Designing a minibinder for a Ppx/GppA phosphatase

The starting design is a 94-residue minibinder that rests its third and fourth helices, and the loop between them, against a helical face of its target, a Ppx/GppA phosphatase domain-containing protein from Burkholderiales.

Target: MSGERVFLRLGATATWLERDGDEDQGRSLALDVGSASTAQRFFRGDLPTPLELERAIDHVEDELMRAVAWTAGRSTLVADHPLVRALAQAEGPAGAVLTREVVEGLFQRLASGALGDPSALRGLPAGKEAAATLLILRELMHHLGFSQVVVAPPSPGAALP

Starting design: SRELLREALEIAMRFIASGGDPELADEVEDAMIAAFEEAGAEVEVDEETNEVTIDAEDPDPAEVERLIFIVRLIRRLVRDYDPTARNVLLRILN

Backbone model:
């Protein structure tokens, strides 16, 4: 049996998880953490301080606990998000997948930059919303056990007139 | 105070080397808090909110912020063996 996929939408004020399958637990879950709302609440400037990162981690982790049972046994996130796409393209020629190990390493570089190592930030997307997005993605993968995020193609229905 | 910090680092390194042995988890957190208190920084943690407060004589706000940060890293390390907390802590402790 292979793991089932969870569709991830990283929004400005919320994060949505969607899945196919067992209707007993529902097909979607909304988490009250978003890239803009987390950045605005916890980060004063474009580069978070170390304490600001820790407070954001605690907040996001607390909200993710609502998803633990819902995501159990699922190992792959699928996301259509510009930052995820950019990070995946920077990681290799296929540009389609970020592993948990890669995302962890990217987040560790953000944390190193916050500790005063600006060379760790070279090549990372800039700005506090990008930092919040990476933090949320990392927390999702670390706490809910996702081993990879696959870049979804852009939705063709949204682009058509 | 540097002697206590070095002893706490040794316990933390054993915790990390053990892959997060829960018998060492309480010892790591207690040792780091004791090292900060020996240095004159009383540490309190609200277990329900995870708020960390530092009560120190003649506090430097930047140093207080740094101590709060270290305590929160240690709690993440011992609660779920967070690999980012592990690596950040190793970097700042040398």
């Amino acid at each position: 049996m292979s793991g089932e996929r969870v569709f991830l939408r990283l929004g400005a004020t919320a994060t949505w998880l969607e899945r196919d399958g067992d209707e007993d637990q529902g097909r979607s879950l909304a988490l009250d953490v978003g890239s803009a709302s987390t950045a605005q609440r916890f980060f004063r400037g474009d580069l978070p301080t170390p304490l600001e990162l820790e407070r954001a981690i605690d907040h996001v982790e607390d909200e993710l606990m609502r998803a633990v049972a819902w995501t159990a046994g699922r190992s792959t996130l699928v996301a259509d998000h510009p930052l995820v796409r950019a990070l995946a393209q920077a990681e290799g020629p296929a540009g389609a997948v970020l592993t948990r190990e890669v995302v962890e390493g990217l987040f560790q570089r953000l944390a190193s930059g916050a500790l005063g190592d600006p060379s760790a930030l070279r090549g990372l997307p800039a700005g506090k919303e990008a930092a919040a997005t990476l933090l949320i993605l990392r927390e999702l993968m670390h706490h809910l056990g996702f081993s990879q995020v696959v870049v979804a193609p852009p939705s063709p229905g949204a682009a058509l007139p | 105070s540097r002697e206590l910090l070095r002893e706490a680092l040794e316990i933390a390194m054993r915790f990390i080397a053990s892959g997060g042995d829960p018998e060492l988890a309480d010892e790591v957190e207690d040792a780091m808090i004791a090292a900060f208190e020996e240095a004159g920084a009383e540490v309190e943690v609200d277990e329900e909110t995870n708020e960390v407060t530092i009560d120190a004589e003649d506090p430097d706000p930047a140093e207080v912020e740094r101590l709060i940060f270290i305590v929160r890293l240690i709690r993440r390390l011992v609660r779920d063996y967070d690999p980012t907390a592990r690596n950040v802590l190793l970097r700042i402790l040398n």

On binder helix 3, E65 and I68 lie against target L51, and F69 meets target P50, E54 and L115. Binder R72, R76 and R79 form salt bridges along an acidic strip made of target E54, D58 and E61. In the loop, binder D82 pairs with target R138. Helix 4 runs past target E104, F107, Q108 and L115.

All structures and outcomes here come from computational predictions judged at the interface, and none is measured. Each mutant is made from the running best, initially the starting design, and compared with it. Edits always name binder residues.

Q: Does F69L improve predicted binding to the target?

A: Yes, by a large margin. On helix 3, phenylalanine touches target P50, E54 and L115, while leucine keeps only P50. Binder R91 gains contact with target L115, and binder P83 and N87 lose their packing against target H142 and Q108, respectively. The smaller hydrophobic side chain may let the helices seat better, though the contacts alone do not explain so large a gain. F69L is carried forward.

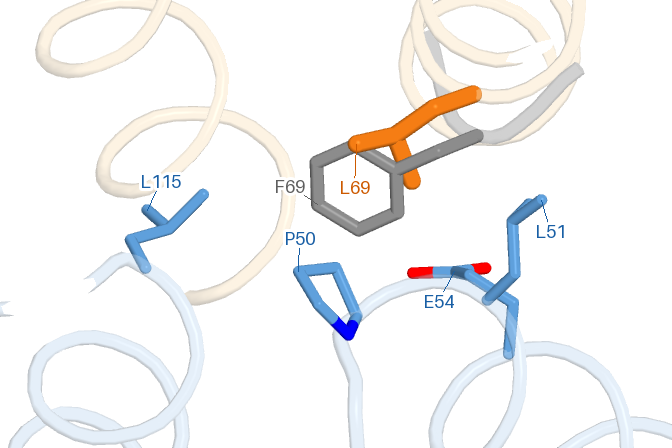
F69L beside target P50, L51, E54 and L115, with the old side chain gray, the new one orange and target residues blue. Each close-up shows one of several predicted models, with close polar atoms joined by dashes; a bond that most other predictions lack is treated as absent in the text.

Q: I need a binder predicted to be at least as good as the running best. Does L69E+D80P clear that bar?

A: No, it falls far short. L69 had rested on target P50, and D80 in the loop had sat near the like charge of target E61, but the mutant cannot be placed reliably on the target. A charge at a nonpolar contact could be costly, as could a proline that constrains the loop. Their effects cannot be separated, and both are dropped.

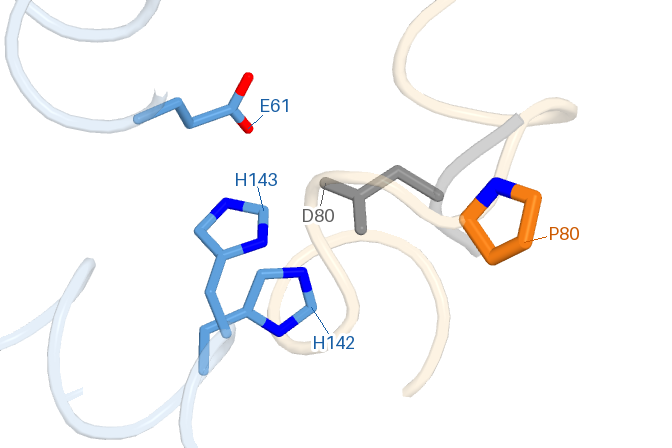
D80P, overlaid on the earlier design's pose, with target E61, H142 and H143.

Q: Does A56I leave predicted binding intact?

A: Yes, essentially untouched. Neither alanine nor isoleucine makes a lasting target contact from this loop position, so the added bulk probably has nothing to engage. The running best stays as it is.

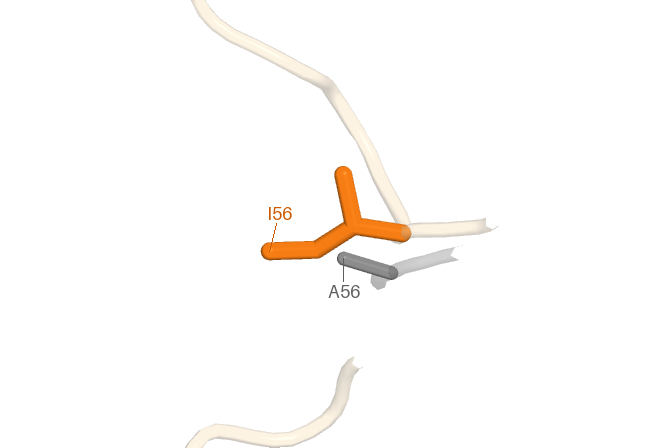
A56I, with no target residue near enough to draw.

Q: Does T84F improve modelled binding?

A: Yes, greatly. Near the start of helix 4, threonine hydrogen-bonds to target E104 and R138 and touches F107 and Q108. Phenylalanine gives up those bonds and reaches target L53, E54, I57, F107 and A111. This patch is mostly hydrophobic, and covering it with a ring appears to be worth more than the polar contacts. Binder R72 also gains a salt bridge to target E54, and binder R76 one to target D58. T84F joins F69L in the running best.

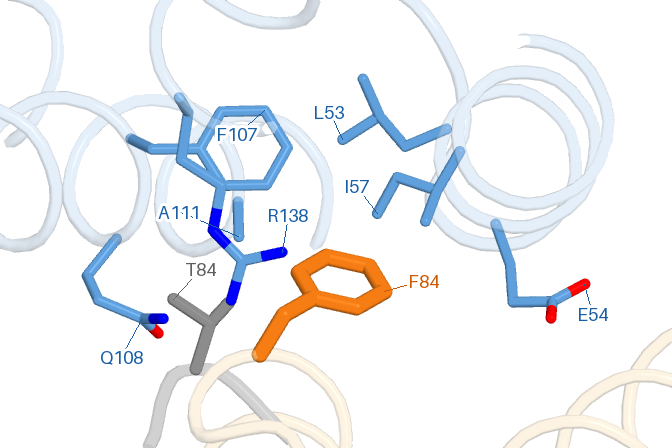
T84F among target L53, E54, I57, F107, Q108, A111 and R138.

Q: Is M32F+V71M predicted to be at least as good as the running best?

A: Yes, and it surpasses it. Position 32 on helix 2 and position 71 on helix 3 have no stable contact with the target before or after. The only contact change is a lost hydrogen bond from binder N50 to target D58, which does not explain the gain. The larger side chains might adjust the binder's internal packing, but neither can be credited alone. Both are carried forward.

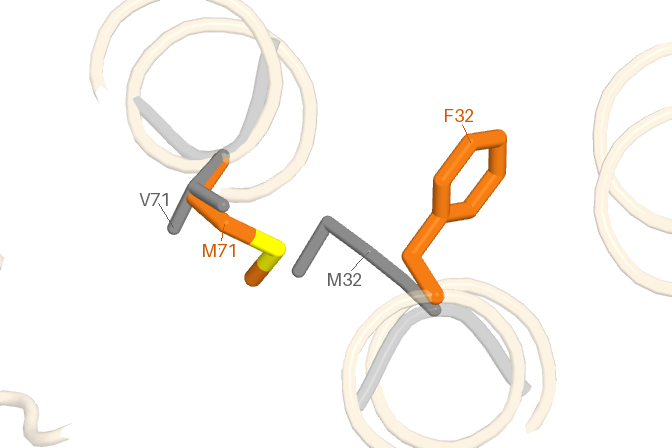
M32F+V71M, with no target residue close enough to show.

Q: Does D82R leave computed binding intact?

A: No, it impairs it severely. The loop aspartate forms a salt bridge with target R138, despite lying near acidic target E104 and E139. Arginine might seem suited to those acids, yet the mutant has no dependable bound position. Replacing attraction to R138 with repulsion probably matters more. D82 stays.

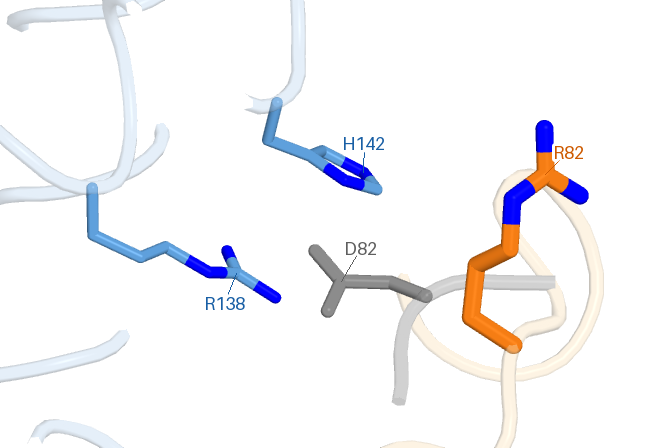
D82R, placed on the earlier design's pose, with target R138 and H142.

Q: Is R76S expected to improve binding?

A: No, it makes predicted binding much worse. From helix 3, R76 now forms salt bridges with target E54, D58 and E61 and lies against I57. With serine, the prediction does not settle on a complex. A short, neutral side chain presumably can neither span the acidic strip nor offset its charge. The edit is dropped.

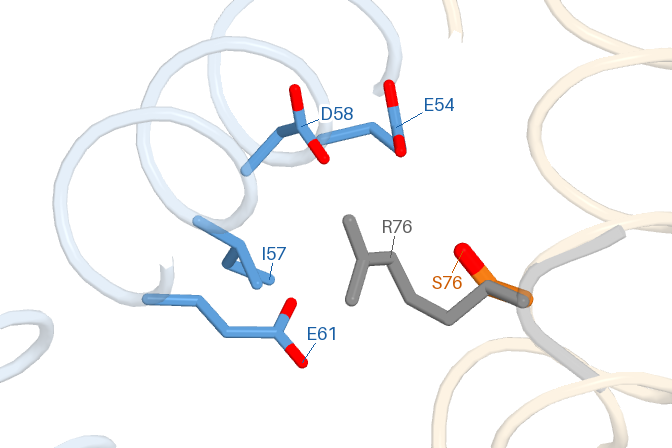
R76S, overlaid on the earlier design's pose, with target E54, I57, D58 and E61.

Q: Does F84D at least match the running best in predicted binding?

A: No, it falls far below it. The ring had covered target L53, E54, I57, F107 and A111, and with aspartate the binder's placement becomes uncertain. The likely cost is both the loss of hydrophobic packing and a negative charge set in a greasy patch bordered by acids. F84 stays.

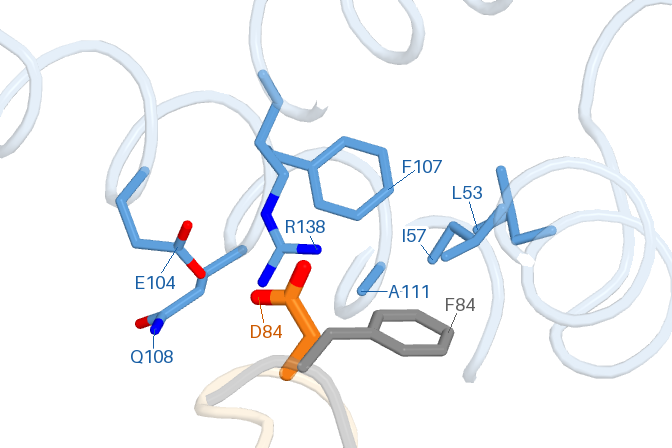
F84D, placed on the earlier design's pose, with target L53, I57, E104, F107, Q108, A111 and R138.

Q: Does R76Q+D82R preserve modelled binding?

A: No, it badly impairs it. The edits remove the charge that pairs with the target's acidic strip and reverse the one that pairs with target R138, and no trustworthy complex emerges. D82R is already very damaging alone, so this mutant says little about glutamine at 76. Neither edit is kept.

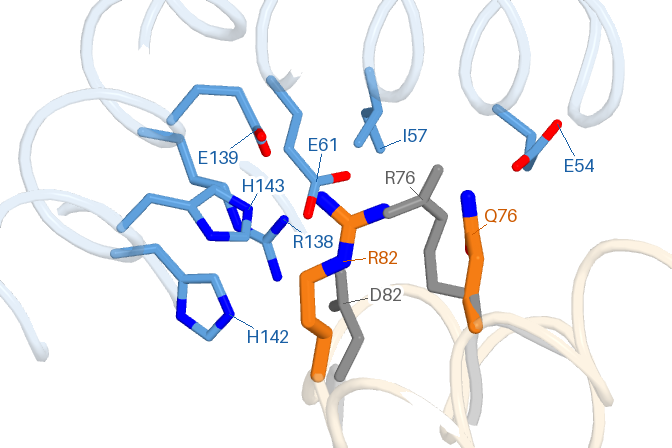
R76Q+D82R, overlaid on the earlier design's pose, with target E54, I57, E61, R138, E139, H142 and H143.

Q: Does L73K+D82Q strengthen predicted binding?

A: No, it makes it far worse. L73 on helix 3 had leaned on target E54, and D82 had paired with target R138. Lysine could in principle pair with E54, but the mutant's position is too uncertain to show new contacts. Losing the leucine's packing, the aspartate's charge or both may be responsible. Both edits are dropped.

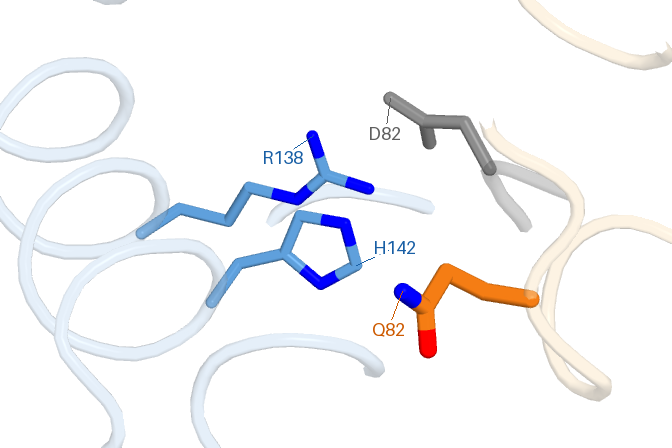
D82Q, placed on the earlier design's pose, with target R138 and H142.

Q: With the running best as the bar, is D80W predicted to clear it?

A: Yes, it about matches it. The loop loses a negative charge near target E61, and tryptophan rests against target H143. Binder N50 also regains its hydrogen bond to target D58. These changes look helpful but bring no clear gain, which suggests that position 80 contributes little. The edit is not carried forward.

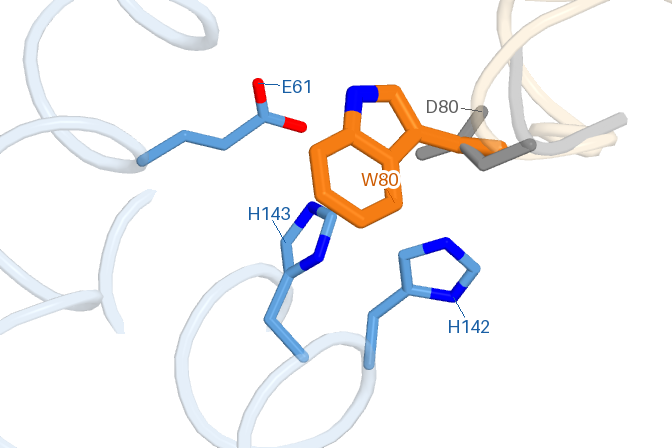
D80W beside target E61, H142 and H143.

Q: Does L69F+R76I leave predicted binding intact?

A: No, it weakens it greatly. L69 had touched target P50 and L51, and R76 had bridged the acidic strip, whereas the mutant finds no convincing placement. L69F undoes an earlier gain, and isoleucine cannot form salt bridges, so both edits plausibly contribute. The running best is unchanged.

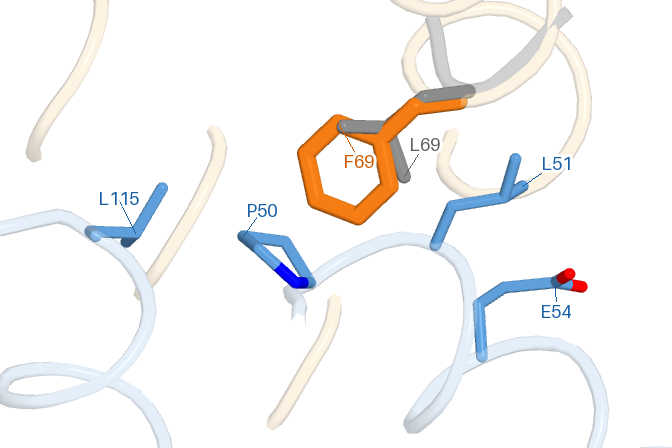
L69F with target P50, L51, E54 and L115.

Q: Does V88Y improve computed binding?

A: No, it makes it worse. Valine on helix 4 touches target L115. Tyrosine keeps that contact, reaches target P50 and A111, and hydrogen-bonds to the A111 backbone, while binder I92 also meets L115. However, binder L73, P83 and F84 lose contact with target E54, E104 and L53, respectively. The bulky ring seems to gain its own contacts by shifting the rest of the interface. V88 stays.

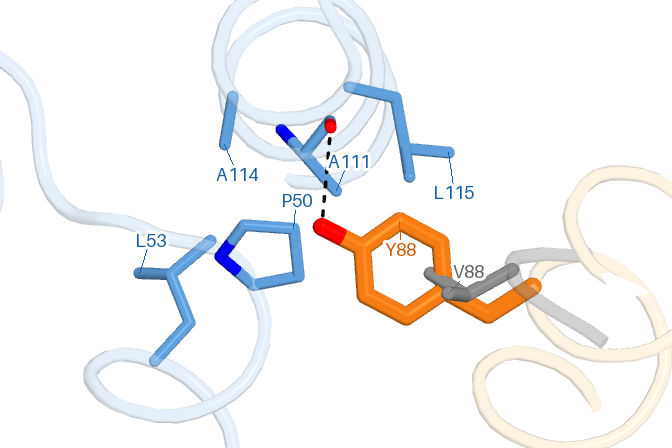
V88Y among target P50, L53, A111, A114 and L115.

Q: Is N87Y expected to bind at least as well as the running best?

A: Yes, it comes out about level. On helix 4, asparagine hydrogen-bonds to target Q108. Tyrosine instead lies against target Q108 and A111 and hydrogen-bonds to S112. There appears to be room for a ring here, but the trade is roughly even, and the edit is not kept.

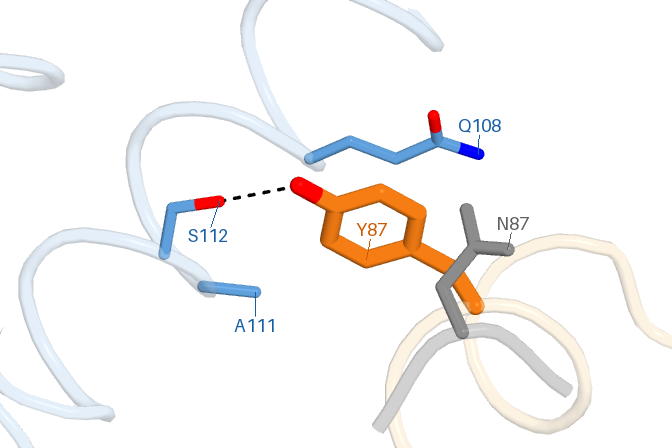
N87Y beside target Q108, A111 and S112.

Q: Does E65R leave modelled binding intact?

A: Yes, essentially unchanged. The glutamate on helix 3 rests against target L51, while arginine only grazes it. Neither forms a salt bridge with the target, which may be why reversing the charge matters so little. E65 stays.

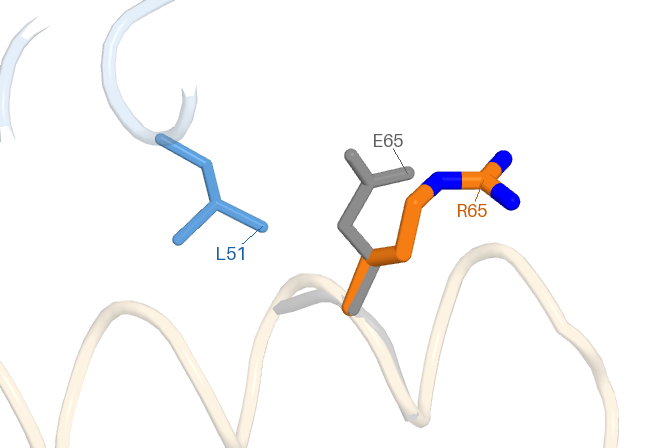
E65R next to target L51.

Q: Does E51D improve predicted binding?

A: No, it is roughly neutral. Binder E51, on strand 2, forms a salt bridge with target R55. The shorter aspartate loses steady contact, while binder N50 gains a hydrogen bond to target D58. Either the bridge is worth little or the new bond makes up for it. The edit is not adopted.

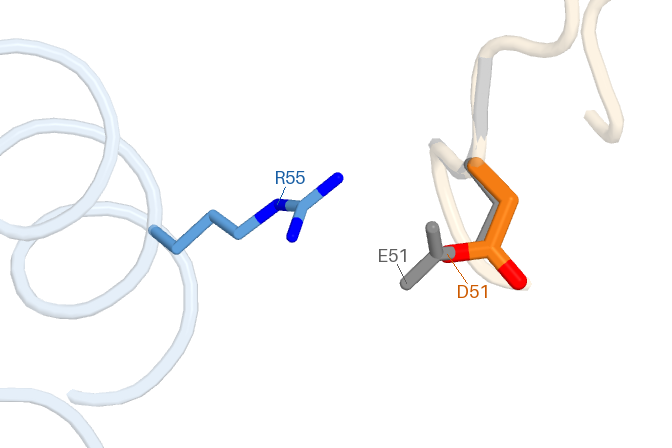
E51D next to target R55.

Q: Does E51K+R76Q reach the predicted standard of the running best?

A: No, it falls far short. Lysine at binder position 51 loses the bridge to target R55. Glutamine at 76 makes only a hydrogen bond to target E61, in place of arginine's salt bridges and its contact with target I57. The bond from binder N50 to target D58 returns. Since E51D loses the R55 bridge harmlessly, R76Q is the likelier cause, though a lysine near R55 may add a cost. Neither edit is kept.

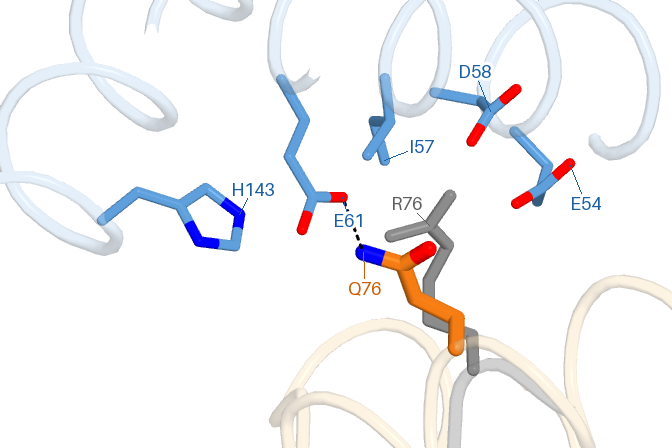
R76Q with target E54, I57, D58, E61 and H143.

Q: Does R76N leave computed binding intact?

A: No, it impairs it heavily. Asparagine offers a hydrogen bond to target E54 but loses the salt bridges and the packing against target I57. Binder L73 and F84 also lose contact with E54, although binder N87 gains packing on target Q108. As with serine, polarity seems a poor substitute for arginine's charge and length. R76 stays.

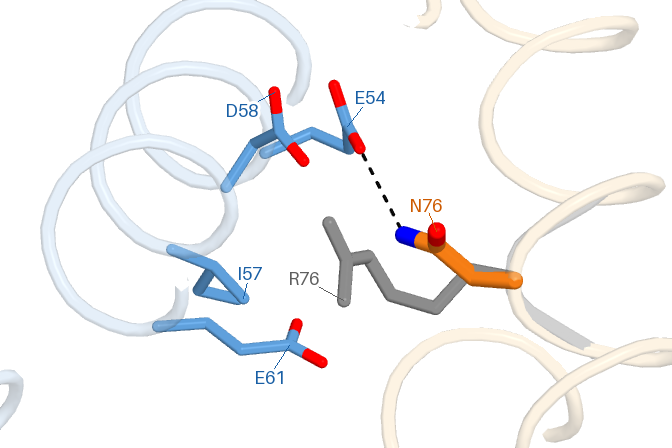
R76N with target E54, I57, D58 and E61.

The best design overall carries M32F+F69L+V71M+T84F. It is predicted to bind far better than the starting design, and its interface is modelled with confidence.

Final design: SRELLREALEIAMRFIASGGDPELADEVEDAFIAAFEEAGAEVEVDEETNEVTIDAEDPDPAEVERLILIMRLIRRLVRDYDPFARNVLLRILN

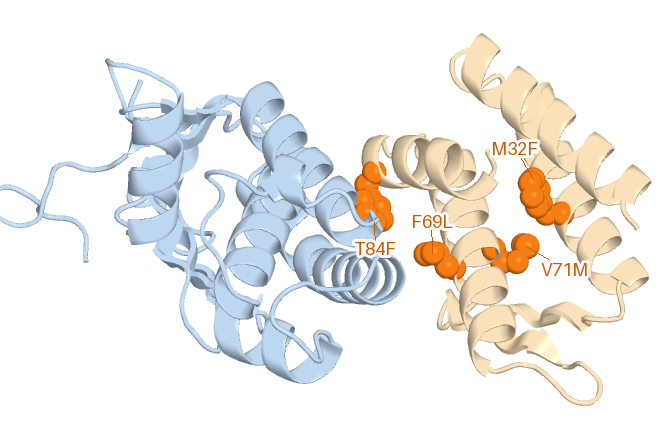
The whole final complex, with the target pale blue, the binder pale orange and the side chains that differ from the start as orange spheres.

Against this target, the predictions favor well-fitted hydrophobic side chains alongside matched charges. They favor phenylalanine at binder position 84, covering target L53, I57, F107 and A111, and leucine over phenylanaline at 69, beside target P50 and L51. They favor arginine at 76, spanning target E54, D58 and E61, and aspartate at 82, facing target R138. Binder F32 and M71 help when introduced together, without steady target contact.

Binder positions 51, 56, 65, 80 and 87 each tolerate the single edit tried there, with no clear gain. The predictions argue against a neutral residue at 76, a positive charge at 82, an acid at 84 and a bulky ring in place of the compact valine at 88.